User: The target is a DUF3223 domain-containing protein from Pseudomonadota.

Target sequence: MARGKPVVLDSISFDNQSQAHAFFQEILQRYVPGEIVSPEDSIHLTGLFKRHPSYPEKVGPGVNYFEVKPAEFGSQCFCAVLMDGSKEGFSYKKCVTQRLD

Starting binder: QPFPRGELPYTPAELEFYRREMLAMKTEREARDALDRAMDNMTEDDIRFFEEVLREFLERQRRNQ

In silico complex, binder last:
């Protein structure tokens, strides 16, 4: 059986994508929409966000902090609040896999 | 069940309601972005369901051009 790809962030590393998925799923579930992500959790999100396939477009002037915001279909997602006050919602699953699709 | 929903499976009623909501979107970008934001709260089976809805959306958009 083929091994999963490691996920290596500045702050933490995972043996495979399933472990990274579980880790960030747990982080997302700690928050409700409108809450600011803790400093400890934000350290990991900083590294994760850089993996997003659209990161160059999404990072803009730089990330100020992370929050959780409402998303479609009764869901929620992480959101990078940028230095100019704009907000960029993003999928942690896309950050883990690095797929655009 | 705790709020937020986590990755709990959508019920059949929720699937039909949100399918209609996605099909009512105006543009391809809107529909793709909606799925991208929402997928973090979906099982793999539900993600596949909405990917199929997205394909249906795109097919309808092509017929309306």
């Amino acid at each position: 059986m083929a091994r999963g790809k490691p996920v290596v962030l500045d702050s933490i590393s995972f043996d495979n994508q399933s472990q990274a998925h579980a880790f960030f799923q747990e982080i997302l579930q700690r928050y409700v929409p409108g809450e600011i992500v803790s400093p400890e959790d934000s350290i990991h999100l900083t590294g994760l966000f850089k993996r997003h396939p659209s990161y160059p477009e999404k990072v803009g002037p730089g990330v100020n902090y992370f929050e959780v915001k409402p998303a479609e279909f009764g869901s929620q997602c992480f959101c990078a609040v940028l230095m100019d006050g704009s907000k960029e919602g993003f999928s942690y699953k896309k950050c883990v896999t690095q797929r655009l699709d | 069940q705790p709020f937020p929903r986590g990755e709990l499976p959508y019920t059949p009623a929720e699937l039909e309601f949100y399918r209609r909501e996605m099909l009512a979107m105006k543009t391809e970008r809107e529909a793709r972005d909606a799925l991208d934001r929402a997928m973090d709260n979906m099982t793999e089976d539900d993600i596949r369901f909405f990917e199929e809805v997205l394909r249906e959306f795109l097919e309808r958009q092509r017929r309306n051009q």

All structures here are computed, and every change in binding reflects how a prediction model rates the interface, not a measurement.

What happens if the binder takes glycine 6 to histidine, methionine 22 to arginine, methionine 25 to aspartate and arginine 37 to tyrosine?

Expert: This design is predicted to bind far worse, so the starting binder remains the baseline. Both methionines lay against the target's Phe73, and their charged replacements give that up, probably a poor trade beside an aromatic ring. Position 6 loses its backbone hydrogen bond to target Gln29, and the pose shifts. Tyr37 finds new contacts around target Gly89, but its own effect can't be separated.

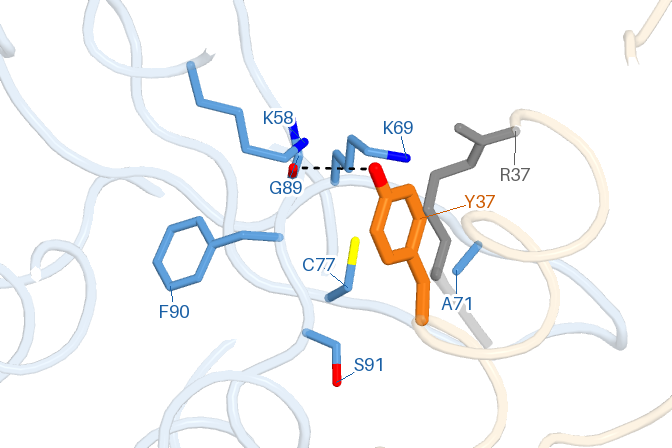
Arginine 37 to tyrosine near target Lys69, Cys77 and Gly89, with the old side chain gray, the new one orange and target residues blue. In every panel, a dashed line is a polar contact in that particular model; a bond that most other predictions lack is treated as absent in the text.

User: What about arginine 37 to histidine alone?

Expert: That is a predicted gain, and it becomes the baseline. Arg37, in the second helix, formed a salt bridge with the target's Glu72 but brought its positive charge close to Lys69. Histidine, shorter and mostly neutral, rests against target Lys69, Cys77 and Gly89 and hydrogen bonds to the Gly89 backbone. That bond and the relieved repulsion probably outweigh the lost bridge. The binder's Phe50 also reaches target Phe73.

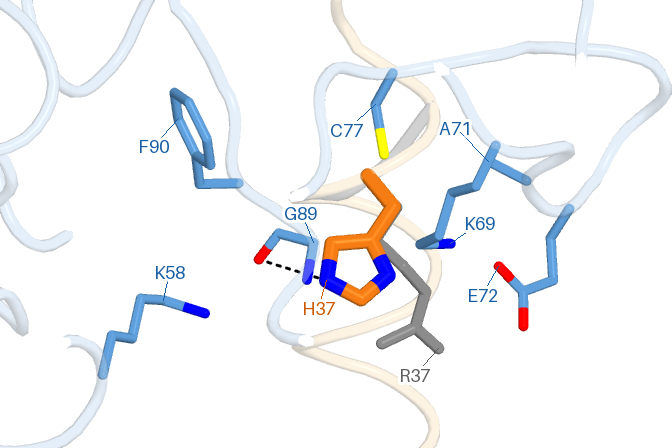
Arginine 37 to histidine among target Lys69, Glu72, Cys77 and Gly89.

User: Suppose I change methionine 22 to glutamate, alanine 34 to threonine, aspartate 36 to tyrosine and phenylalanine 50 to glutamate.

Expert: Expect a large predicted loss, with no reliable placement of the binder. Met22, Ala34 and Phe50 all touched the target's Phe73, while Asp36 paired with its Lys94. Making the ring's surroundings polar while removing that salt bridge plausibly undermines both sites.

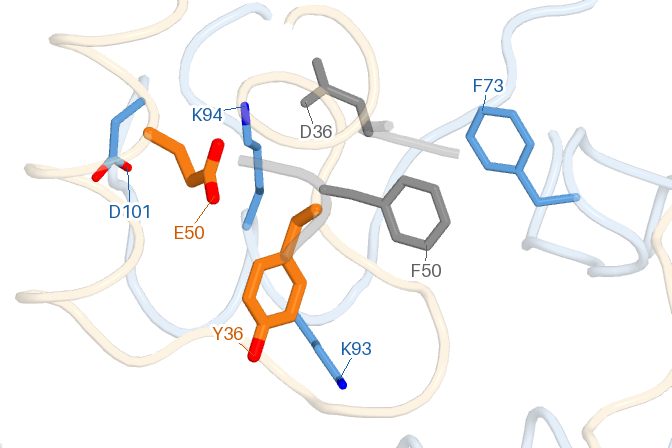
Aspartate 36 to tyrosine and phenylalanine 50 to glutamate, overlaid on the earlier pose near target Phe73 and Lys94.

User: How about glutamate 21 to lysine, methionine 25 to leucine, methionine 42 to tyrosine and phenylalanine 50 to leucine?

Expert: The result is expected to be a much weaker binder. Lys21 forms a salt bridge with the target's Glu72, and Tyr42 keeps the backbone bond to its Lys93. However, neither leucine holds onto target Phe73, and binder Met22 loses it too. Other residues move in, but hydrophobic character alone may not replace the original fit.

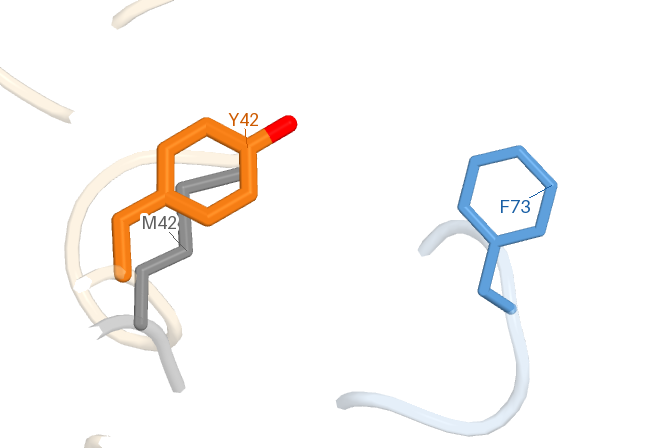
Methionine 42 to tyrosine, with target Phe73.

User: And tyrosine 18 to phenylalanine, alanine 34 to isoleucine, leucine 35 to tryptophan and histidine 37 to tryptophan?

Expert: These are predicted to destabilize the complex severely, leaving its arrangement uncertain. Tyr18 and Ala34 bordered the target's Phe73, His37 bonded to its Gly89, and Leu35 had no lasting contact. Enlarging three residues of the second helix may crowd the interface, though no single culprit stands out.

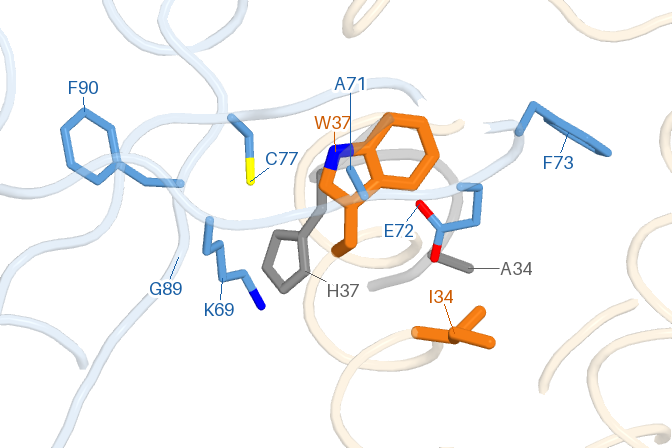
Histidine 37 to tryptophan and alanine 34 to isoleucine near target Lys69, Phe73 and Gly89.

User: What of phenylalanine 3 to threonine, tyrosine 10 to glutamine, tyrosine 18 to tryptophan and phenylalanine 50 to aspartate?

Expert: Predicted binding is far worse, and no convincing pose emerges. Phe3 only grazed the target, but Tyr10 hydrogen bonded to the backbone of target Phe73, and Tyr18 and Phe50 leaned on that residue. Changing those aromatics together likely dismantles the pocket around it.

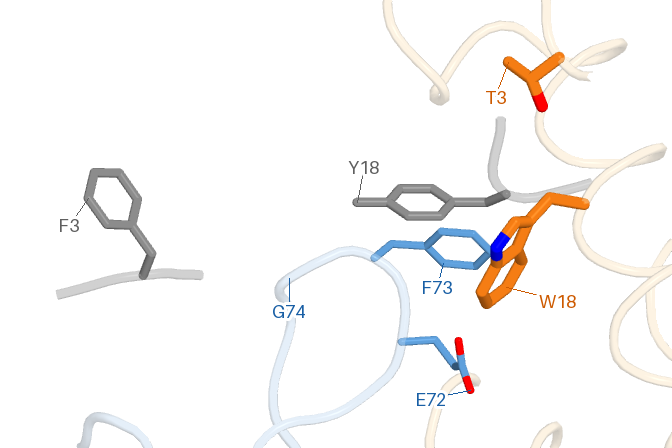
Tyrosine 18 to tryptophan and phenylalanine 3 to threonine, with target Glu72, Phe73 and Gly74.

User: Does glutamine 1 to asparagine matter?

Expert: It makes no appreciable predicted difference, so the baseline stands. Neither amide, at the tip of the binder's opening loop, keeps a steady hold on the target.

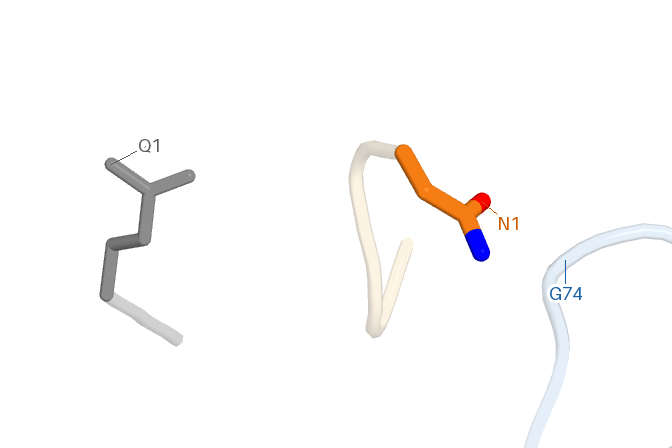
Glutamine 1 to asparagine near target Gly74, with the old binder overlaid on the new pose.

User: What if I combine glutamate 7 to aspartate, leucine 15 to arginine, leucine 35 to phenylalanine and histidine 37 to arginine?

Expert: The combination is predicted to bind worse. The shorter Asp7 loses the salt bridge to target Lys93, Arg15 stays clear of the target, and Phe35 merely brushes its Phe73. Arg37 again crowds the positive charge of target Lys69 and forfeits the Gly89 bond. Undoing the earlier gain is the likeliest cause, although it isn't isolated here.

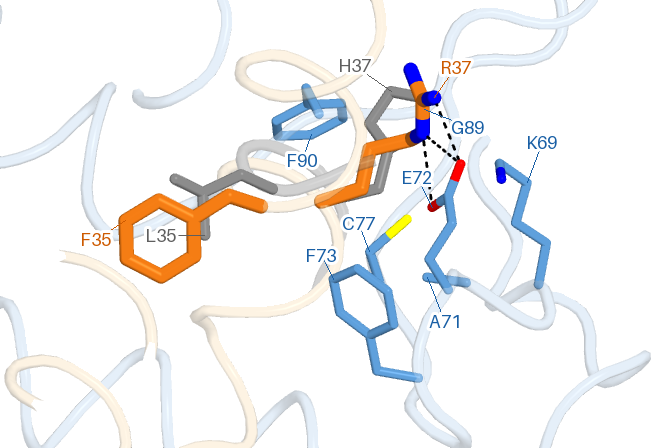
Histidine 37 to arginine and leucine 35 to phenylalanine near target Lys69, Glu72 and Phe73.

User: And asparagine 41 to glycine?

Expert: Predicted binding is essentially unchanged, and Asn41 stays. This loop residue touched the target's Ser75 and hydrogen bonded to its Gln76 backbone. In the mutant, the backbones of Gly41 and Ala38 bond to target Ser75, which may compensate for the missing side chain.

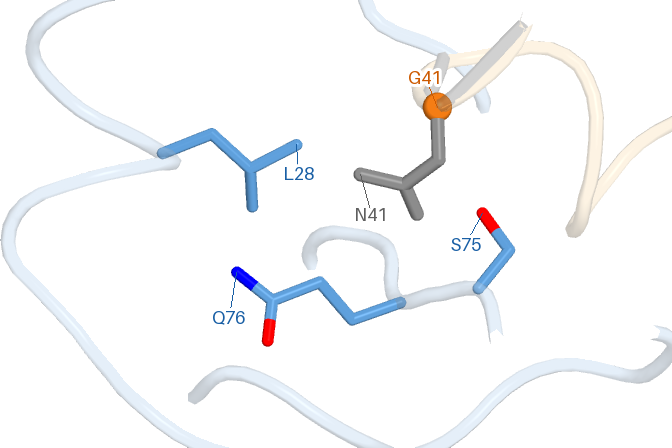
Asparagine 41 to glycine beside target Leu28, Ser75 and Gln76.

User: What does methionine 42 to glutamate do?

Expert: It brings a large predicted loss. Both residues make the same backbone hydrogen bond to the target's Lys93, so the contacts don't explain it. Methionine may support the binder's own packing beneath this loop, where a charge would be costly.

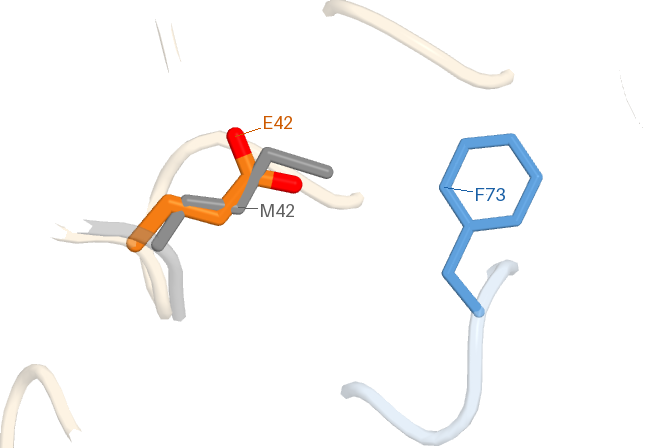
Methionine 42 to glutamate, with target Phe73.

User: Take glutamine 1 to asparagine, proline 4 to aspartate, glutamate 16 to alanine and aspartate 36 to glutamate.

Expert: This design is expected to be a stronger binder, and all four mutations enter the baseline. The longer Glu36 keeps the salt bridge to target Lys94, lies along Phe90 and Ser91, and adds hydrogen bonds to His52 and the Ser91 backbone.

The binder's opening loop also settles differently. Asn1 bonds to target Tyr31 and Gln76, position 4 moves from target Gln76 to Gln29, and Phe3 pairs backbone to backbone with Gln76. Ala16 makes no contact. Asn1 did nothing alone, so the gain probably needs at least one of the others.

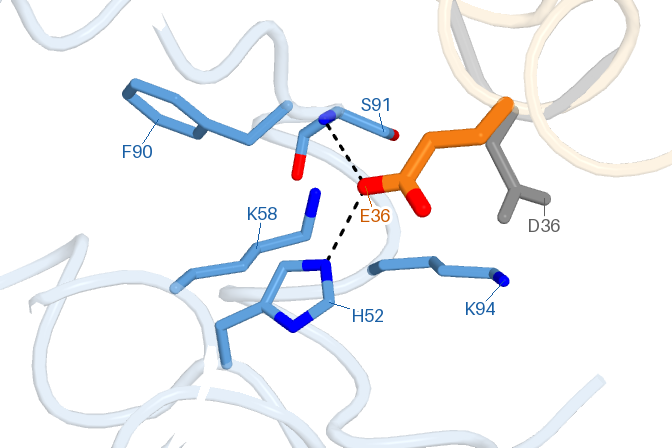
Aspartate 36 to glutamate among target His52, Phe90, Ser91 and Lys94.

User: What happens with glutamate 7 to glycine?

Expert: The complex is predicted to be about as stable, and the baseline is kept. Glu7's hydrogen bond to target His21 and salt bridge to Lys93 vanish, as does binder Phe3's backbone pairing. These loop contacts apparently add little, perhaps because water competes for them.

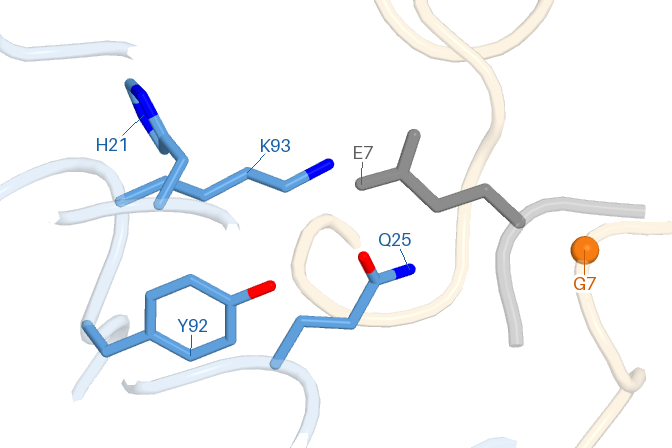
Glutamate 7 to glycine near target His21, Gln25 and Lys93.

User: How about proline 2 to alanine, phenylalanine 3 to tyrosine, arginine 5 to alanine and asparagine 41 to methionine?

Expert: There is no real predicted gain or loss, so none is adopted. Tyr3 leaves Phe3's site around target Pro33 and Pro70, both alanines lose touch with target Gly74, and Met41 rests on target Ser75 and Gln76 without the former hydrogen bond. The opening loop seems able to release much of its grip cheaply.

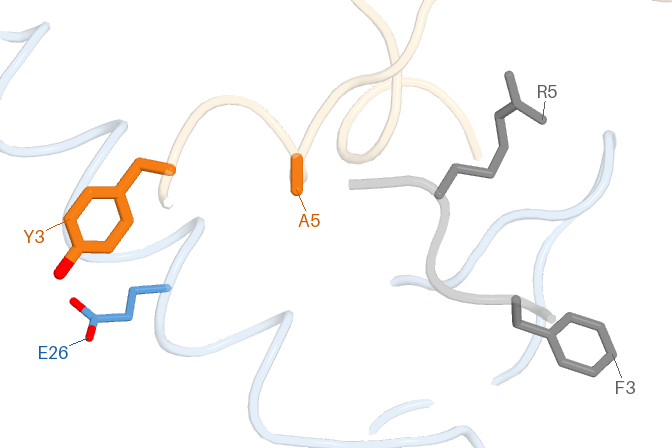
Phenylalanine 3 to tyrosine and arginine 5 to alanine near target Glu26, with the old binder overlaid on the new pose.

User: And aspartate 4 to glutamine, glutamate 7 to asparagine, leucine 35 to tyrosine and asparagine 41 to leucine?

Expert: This is predicted to bind about as well, leaving the baseline in place. Gln4 hydrogen bonds to the target's Gln29 backbone, Asn7 switches from target His21 and Lys93 to Gln25, and Leu41 finds a hydrophobic partner in target Leu28. Tyr35 doesn't engage. The new contacts seem to balance the lost ones.

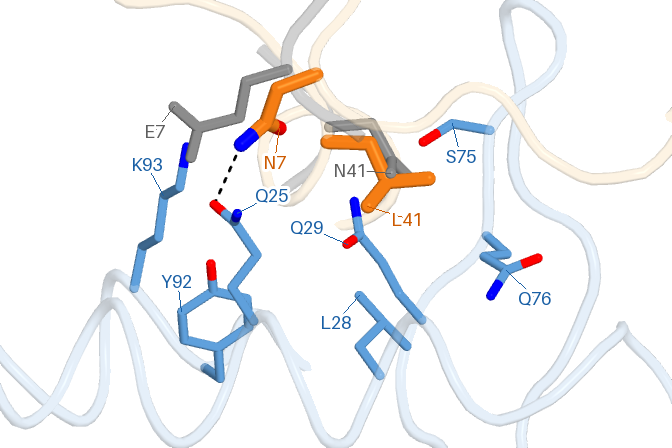
Asparagine 41 to leucine and glutamate 7 to asparagine near target Gln25, Leu28 and Lys93.

User: What about proline 2 to tyrosine, aspartate 4 to leucine, glutamate 36 to glutamine and aspartate 40 to histidine?

Expert: They are predicted to destabilize the complex greatly, with no dependable pose. Pro2 and Asp4 made modest contacts, but Glu36 paired with target Lys94, and Asp40 hydrogen bonded to target Ser91 and the backbones of Tyr92 and Lys93. Removing both carboxylates from this lysine-rich patch is the probable cause.

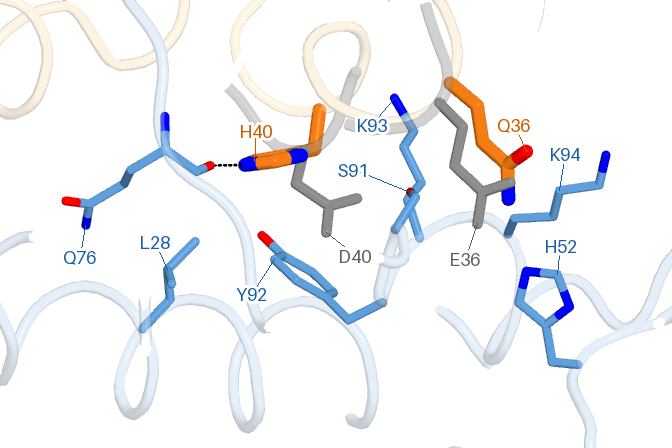
Aspartate 40 to histidine and glutamate 36 to glutamine beside target His52, Ser91, Lys93 and Lys94.

User: Does glutamate 44 to aspartate change anything?

Expert: The prediction is effectively the same, so Glu44 remains. This position in the third helix keeps its charge and has no persistent target contact either way.

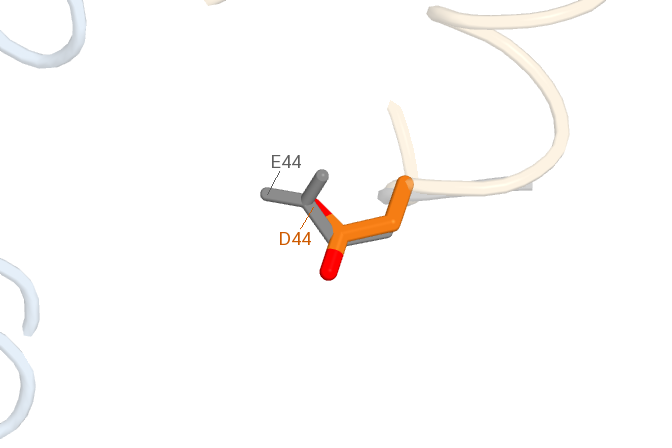
Glutamate 44 to aspartate, with no target residue close enough to draw.

User: And alanine 34 to arginine?

Expert: It is expected to make a far weaker binder. Ala34 sat against the target's Glu72 and Phe73. Arginine gains a salt bridge with Glu72, but it loses Phe73, as do binder Met22 and Met25. The long, charged side chain appears to disrupt the hydrophobic pocket, and the bridge doesn't repay that.

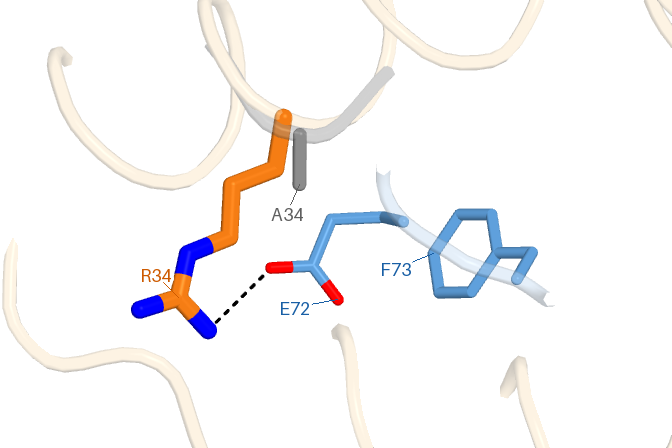
Alanine 34 to arginine beside target Glu72 and Phe73.

User: Consider asparagine 1 to valine, methionine 25 to isoleucine, histidine 37 to threonine and leucine 54 to lysine.

Expert: The predicted loss is large, and the binder's position becomes unclear. Valine lacks Asn1's hydrogen-bonding amide, branched isoleucine may fit target Phe73 less well than Met25, and threonine is probably too short for His37's bonds to target Lys69 and Gly89. Leu54 hardly met the target, but a lysine there could disturb the binder's fold.

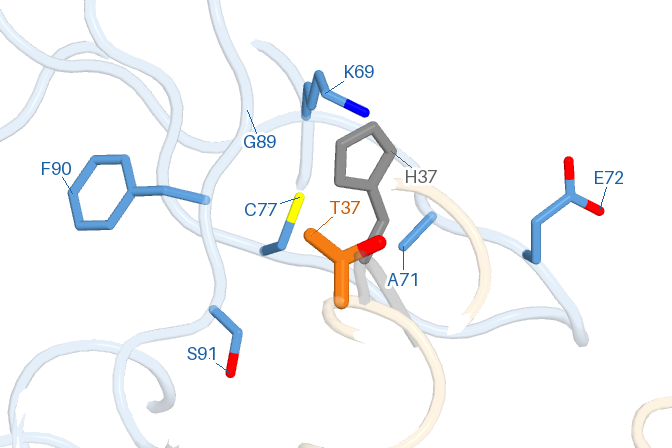
Histidine 37 to threonine near target Lys69, Cys77 and Gly89.

User: What about phenylalanine 3 to tyrosine, glutamate 7 to tyrosine, arginine 29 to glycine and leucine 54 to isoleucine?

Expert: This design is predicted to bind worse. Tyr3 keeps Phe3's packing but not its backbone pairing with target Gln76, while Tyr7 replaces the salt bridge to target Lys93 with a hydrogen bond. Positions 29 and 54 lose only faint contacts. Similar losses were tolerated before, so the contacts explain little; glycine might loosen the second helix.

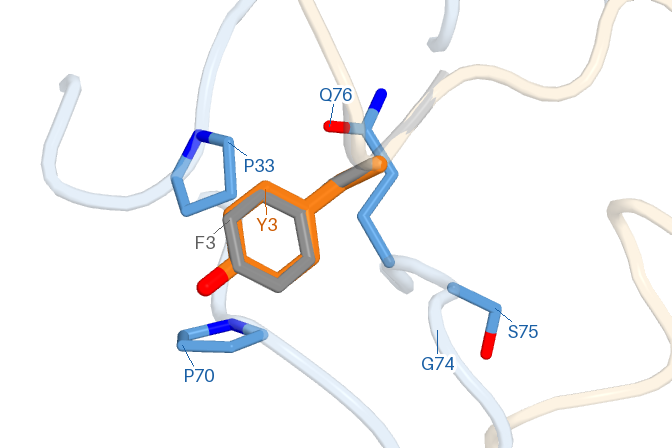
Phenylalanine 3 to tyrosine among target Pro33, Pro70, Ser75 and Gln76.

User: Which design is best overall, and what does this target want?

Expert: The best carries arginine 37 to histidine plus glutamine 1 to asparagine, proline 4 to aspartate, glutamate 16 to alanine and aspartate 36 to glutamate. It is predicted to bind far better than the start, with a confidently modelled interface.

Final binder: NPFDRGELPYTPAELAFYRREMLAMKTEREARDALEHAMDNMTEDDIRFFEEVLREFLERQRRNQ

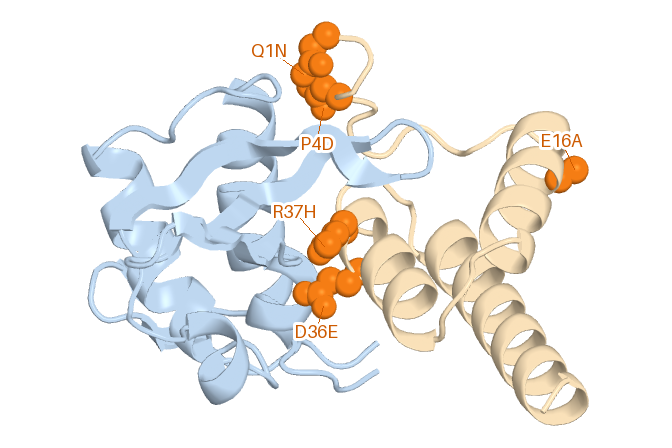
The final complex, with the target pale blue, the binder pale orange and the side chains changed from the start as orange spheres.

The predictions favor a close-fitting hydrophobic pocket around the target's Phe73, built from binder Tyr10, Tyr18, Met22, Met25, Ala38, Phe50 and a small Ala34. They favor histidine over arginine at 37, facing target Lys69 and Gly89. They also favor carboxylates at 36 and 40 against the target's Ser91 to Lys94 stretch, though that evidence comes from combined mutations. Methionine is worth keeping at 42, while positions 7, 41 and 44 and much of the opening loop look more forgiving.

The changes to avoid are charge or extra bulk in the Phe73 pocket, a positive side chain beside target Lys69, glutamate at binder position 42, and trading the pocket's packing for a salt bridge to target Glu72.